A binder for this bAvd-like domain-containing protein has to cover a largely helical surface where exposed hydrophobic side chains lie among acidic and basic ones. It must bury the greasy parts while accommodating the charges beside them. The starting design was a 67-residue minibinder that approached the site with two helices.

Target sequence: MGNQLKLVSNTRIYLDARALLDEILDIMPNFPRAYKFSVGAKMQDLGIGLIEDIAAAYMDKPNRLRHLIVFQTKFETLKTLMRIAGERQWIKGMGRHAHIIELMDAIGKQSTAWKNSMTAKKGVEQMPESES

Starting binder: MSERERTIRLKRLAREAYREAHEEVQRRAESGSGSSEELLRIFREITRAYVRVINALDEILEELERA

In silico complex, binder last:
């Protein structure tokens, strides 16, 4: 194995988001045709968007917090659609749904920690002075 | 190797190529080669191309299932 250090492609959140996109792609064949090009297509777009936002947050440092906020908006929508897919039993395969839940839980925790580190840095302000 | 097995192998190869392309873009970003805007555009294009390839291969698999 080659040395895989210092790249966003080796961060846990990127690897988890990649795995999530692959799970989204793998469940598409089980979508009913009526929903494949609506709900399914939206889930694919969101999965792609998560990866793009991670890369943008890494590479575009001045706008990192904004990228993470956009990431989380897409992530909340994707969580909702994934729940619907699970309720409709479109997620086939032993342990696949549980694996997806674990991935999304991990992604959510990591994105929140990353965003909070940026908010804490921006929030290093003097306490507002109470003047009258 | 059956057509089905060959198509599944192509999906695996596409995933490997996509991962390697992402790593190359990221190495360029780390080394300062090119603008962030350009590298992010390429990163997005690689990701979207990958999804299109997978969807096309899955359409082939669906056709083989109906045969």

All structures and outcomes described here were predicted by a model, and none was measured in an experiment.

In the starting complex, the binder's first helix ran past the target's L7, Y14, R18 and D22. Its second helix laid L40, F43, V51 and I54 along a hydrophobic strip that included the target's L25, I48, I51, A55 and M59. Each variant was built on the current lead, initially this design, and compared with it. All changes refer to binder positions.

The first variant combined R19K in the first helix with S36V and R44K in the second. By the model it was more likely to bind, and it became the current lead. Valine 36 traded serine's hydrogen bond to the backbone of the target's M59 for packing against M59 and D60. Lysine 19 still rested on the target's R18 without the close approach of like charges, and lysine 44 stayed against the target's E52. Meanwhile binder K11 took over the salt bridge to the target's D26 from binder R15, whose charge moved near R18. Added hydrophobic contact may have helped, but no change was tested alone.

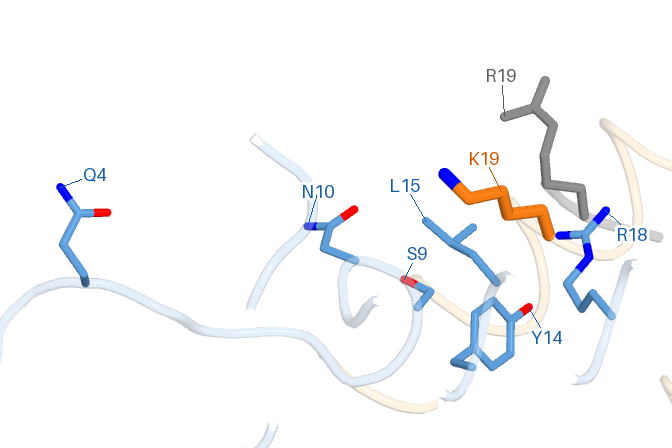
R19K near the target's N10, Y14 and R18, with the old side chain in gray, the new one in orange and target residues in blue. Only one of the repeated predictions is pictured each time, with dashes for its possible hydrogen bonds; only those that persist from model to model count as bonds in the text.

K44E and V51L, both in the second helix, made the design far less likely to bind in the prediction and were discarded. The model could not place this variant with confidence, so its contacts were unknown. In the lead, K44 lay against the target's E52, where a glutamate would plausibly be repelled, and V51 fitted among the target's L21, L25 and I48, where leucine might be too bulky. Either change could have been responsible.

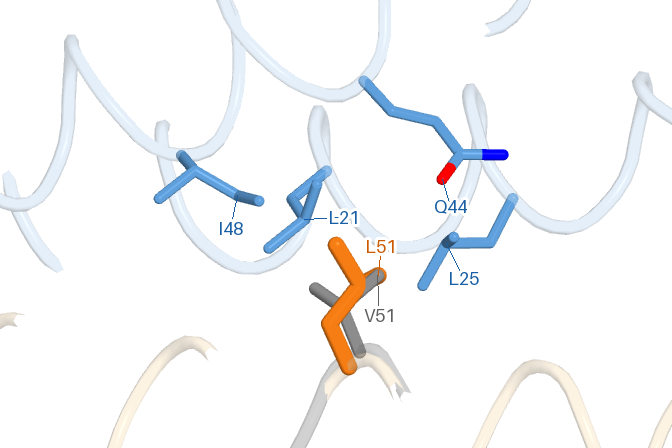
V51L, laid onto the earlier design's pose, among the target's L21, L25, Q44 and I48.

Restoring arginine with K19R, together with L39I in the second helix, left the binder less likely to bind, by the model. Isoleucine 39 made fuller contact with the target's M59, but arginine 19 only grazed the target's R18. The D26 salt bridge passed back from binder K11 to R15, and binder F43 lost its contact with the target's I51. Those shifts may have outweighed the extra packing, and neither change was kept.

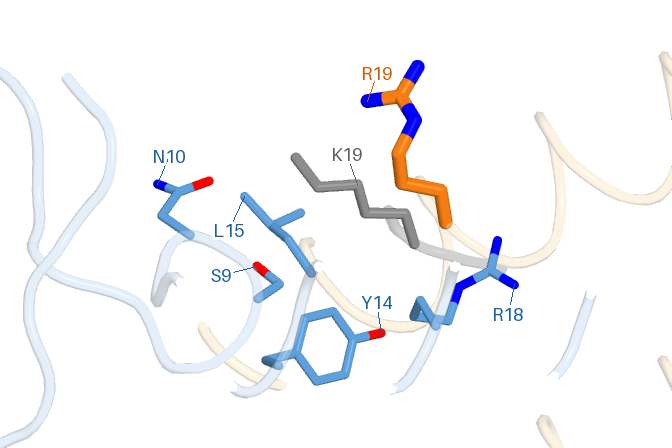
K19R beside the target's N10, Y14 and R18.

With D58N alone, the model judged the design more likely to bind, and this variant became the current lead. The aspartate, late in the second helix, had sat close to the target's D26, acid facing acid. Asparagine is nearly the same size but is neutral and can donate hydrogen bonds, and it formed them with D26 and the backbone of the target's L25. Binder K19, Q26 and V51 also gained contacts with the target's N10, Y58 and Q44, respectively. Turning a repulsion into hydrogen bonding was the most plausible source of the gain.

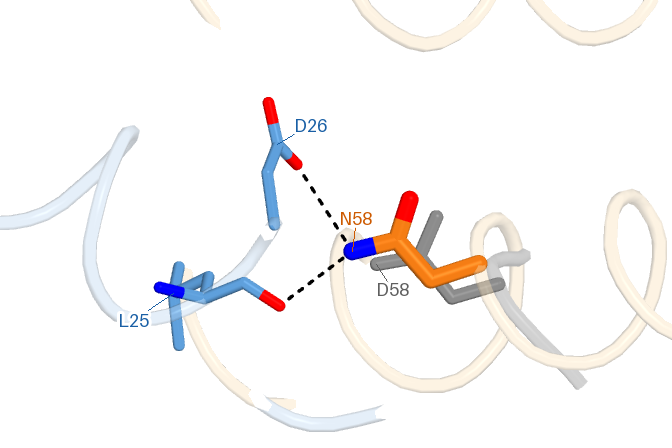
D58N next to the target's L25 and D26.

The next variant paired K11R with V51M and was predicted to be less likely to bind, so it was dropped. Arginine 11, in the first helix, preserved the salt bridge to the target's D26, and methionine 51 touched the same L25, Q44 and I48 on the target as valine had. A little packing appeared elsewhere, while binder K19 lost its hydrogen bond to N10. The contacts did not clearly explain the decline, although this was again a variant with a larger residue at 51.

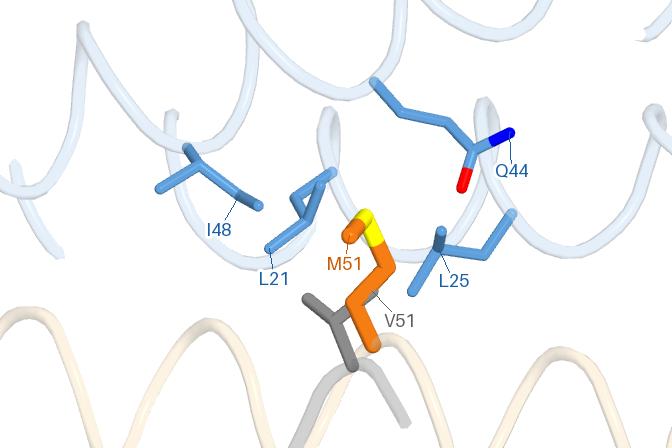
V51M among the target's L21, L25, Q44 and I48.

Q26F in the first helix and E62H near the end of the second gave a design that was more likely to bind, according to the model, and both were carried into the current lead. Glutamine 26 had touched the target's L7 and Y58. Phenylalanine instead settled among V8, S9, Y14, A55, Y58 and M59, a mostly nonpolar pocket suited to an aromatic ring. Binder V25 and E30 gained contacts with the target's M59 and Y58, respectively, while histidine 62 lay on the target's P29 as glutamate had. The contacts pointed toward Q26F, but its effect was not separated from that of E62H.

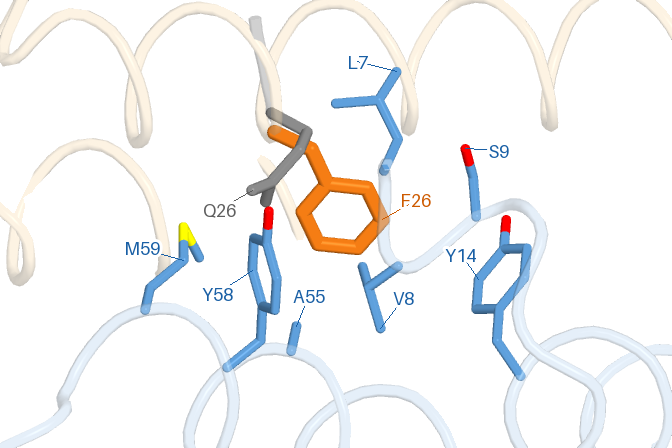
Q26F with the target's V8, S9, Y14, A55, Y58 and M59.

A29Y, in the first helix, left the design about as likely to bind by the model and was not adopted. Alanine had touched only the target's M59, whereas tyrosine also reached Y58 and hydrogen-bonded to the M59 backbone. Binder E30 lost its packing against that same Y58, so the larger side chain may simply have exchanged one contact for another.

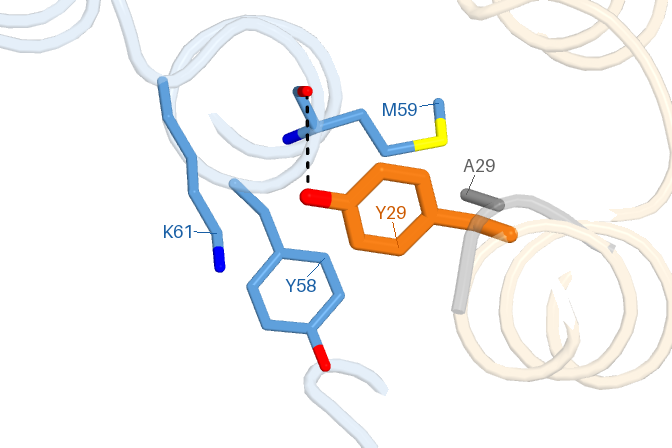
A29Y near the target's Y58, M59 and K61.

Three first-helix changes, K11F, E23T and F26Y, produced a variant that the model found less likely to bind, and the lead stood. Phenylalanine 11 gave up the salt bridge to the target's D26 and found no stable partner. Threonine 23 gained a hydrogen bond to the target's S9, and tyrosine 26 kept the pocket contacts of phenylalanine. The lost charge pair was one possible cause, and a tyrosine hydroxyl poorly accommodated in the pocket was another.

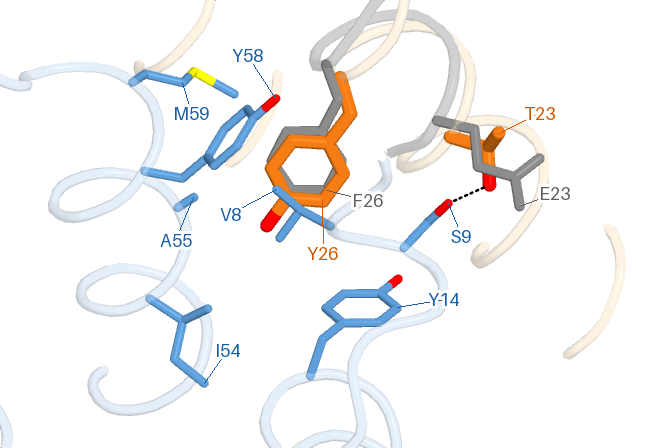
F26Y and E23T, with the target's V8, S9, Y14, Y58 and M59.

When A29Y was joined by R28M and R41A, the predicted likelihood of binding was essentially unchanged, and none was kept. Positions 28 and 41, one on each helix, had no lasting contact with the target before or after. Tyrosine 29 again engaged the target's Y58 and M59, while binder E30 and V25 lost packing against those residues, consistent with another even trade.

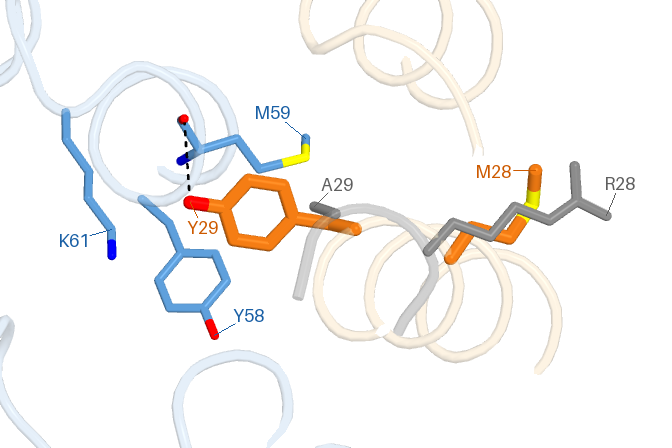
A29Y and R28M, with the target's Y58, M59 and K61.

K19E, E23D and E30Q, all in the first helix, made the binder neither more nor less likely to bind in the model's estimate, and were set aside. Glutamate 19 formed a salt bridge with the target's R18, and aspartate 23 hydrogen-bonded to the target's S9. Glutamine 30, however, lost the hydrogen bond and most of the packing that glutamate had made with the target's Y58. The gains and losses may have cancelled, or these polar contacts may each have been worth little.

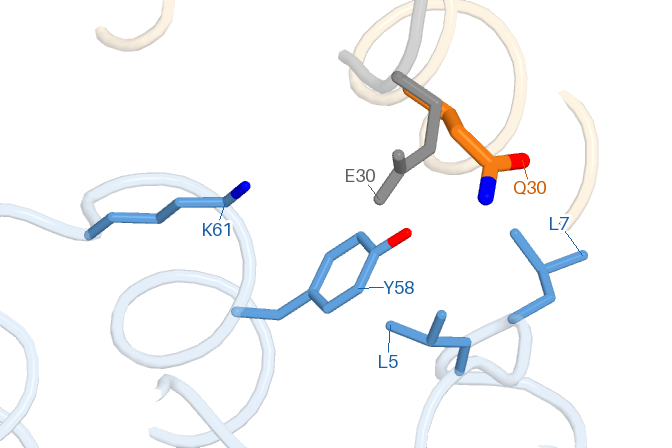
E30Q near the target's L7, Y58 and K61.

The model rated I54M about as likely to bind as the current lead, which stayed in place. Both side chains reached from the second helix to the target's L25, although binder Y18 lost contact with the target's R18. The position appeared to accept either a branched or a flexible hydrophobic residue.

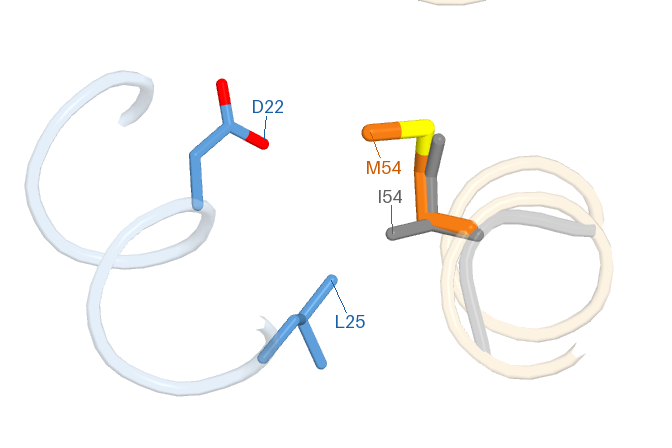
I54M beside the target's D22 and L25.

R28M with N55V brought no real shift in the modelled likelihood of binding and was not retained. Position 28 remained away from the target. In the second helix, valine 55 lost asparagine's hydrogen bond to the target's Q44 and only brushed Q44 and L25, which suggested that the bond contributed little.

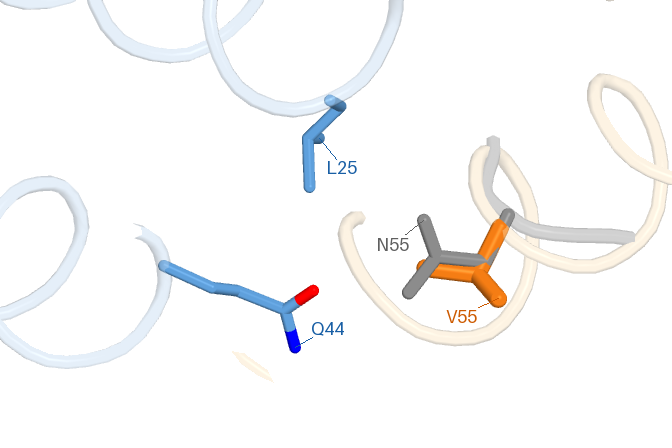
N55V near the target's L25 and Q44.

A variant carrying K19G, F26H and K44T came out about equally likely to bind, by the model, and did not replace the lead. Glycine 19 had little contact with the target's R18. Histidine 26 no longer packed against the target's Y14, A55 and Y58, but kept V8, S9 and M59 and hydrogen-bonded to the S9 backbone. Threonine 44 hydrogen-bonded to the target's E52. New polar bonds may have compensated for lost packing, and in this combination neither phenylalanine at 26 nor a positive charge at 44 was essential.

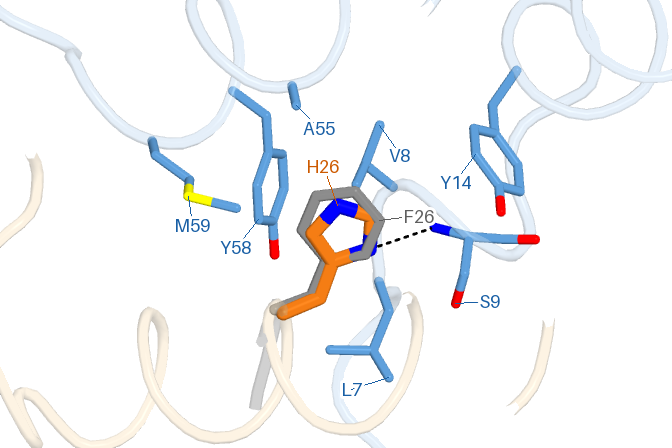
F26H with the target's V8, S9, Y14, Y58 and M59.

Pairing R15K with A29Y left the model's view of binding much the same, so neither went forward. Lysine 15, in the first helix, reproduced arginine's salt bridge to the target's D22 and its backbone hydrogen bond with the target's R18. Tyrosine 29 once more gained contact with the target's Y58 as binder E30 lost packing there.

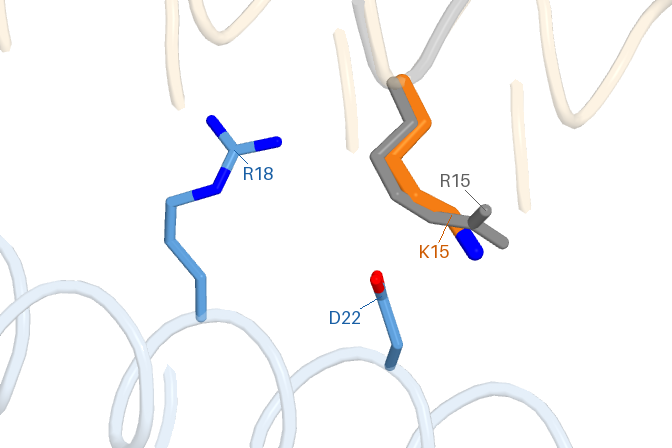
R15K beside the target's R18 and D22.

On its own, R15K was also no more or less likely to bind in the prediction, and the lead kept its arginine. The interactions with the target's D22 and R18 persisted, suggesting that either basic side chain could serve here.

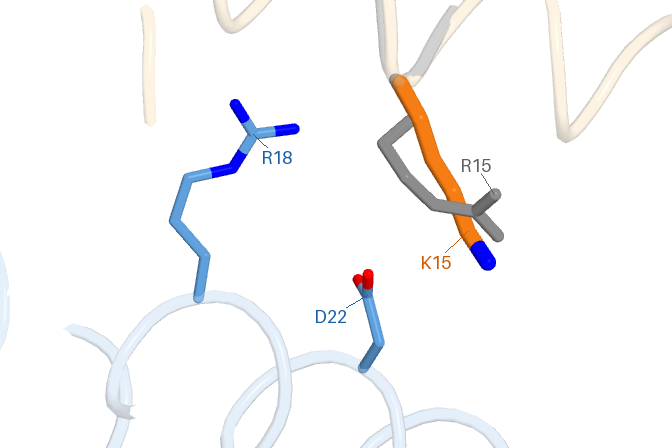
R15K as a single change, with the target's R18 and D22.

N55V by itself left the design about as likely to bind, by the model, and was not taken up. The hydrogen bond to the target's Q44 again gave way to glancing contact with Q44 and L25. With no other change to mask a loss, that bond appeared dispensable.

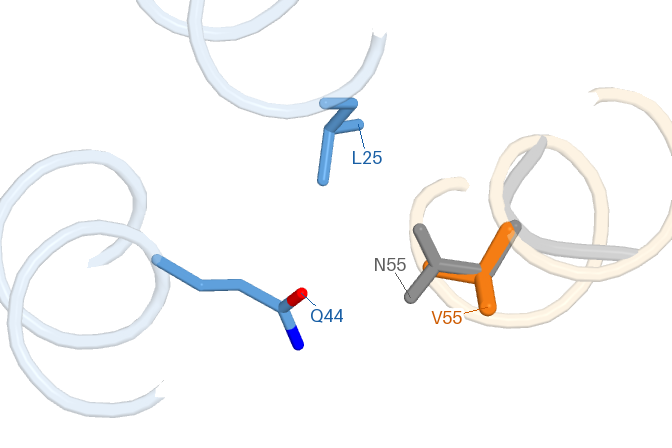
N55V as a single change, with the target's L25 and Q44.

The best design overall was the sixth variant, which carried R19K, Q26F, S36V, R44K, D58N and E62H. By the model it was far more likely to bind than the starting design, and its interface was predicted with confidence.

Final binder: MSERERTIRLKRLAREAYKEAHEEVFRRAESGSGSVEELLRIFKEITRAYVRVINALNEILHELERA

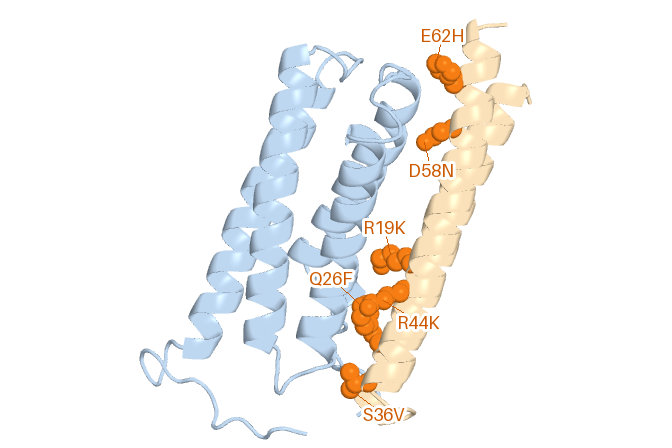
The whole final complex, with the target in pale blue, the binder in pale orange and the side chains that differ from the start as orange spheres.

The predictions favored hydrophobic coverage from both helices. Binder V25, A29, V36, L39 and L40 surrounded the target's M59, F43 covered I51 and A55, and V51 and I54 met L25. An aromatic ring at binder position 26 suited the pocket by the target's Y14, Y58 and M59, with phenylalanine in the best design and histidine tolerated in one combination. Valine was the safest choice at 51, since both larger replacements occurred in poorer variants, though never alone.

Along the target's acidic stretch, the predictions favored a neutral hydrogen-bond donor at binder position 58, the only gain traced to a single change. They also supported keeping lysine at 11 for the target's D26 and either basic residue at 15 for D22. The things to avoid were an acid at 58 and, less certainly, an acid at 44 facing the target's E52. Binder positions 28, 29, 41, 54 and 55 tolerated the replacements tried, and extra contacts alone did not reliably make a design more likely to bind by the model.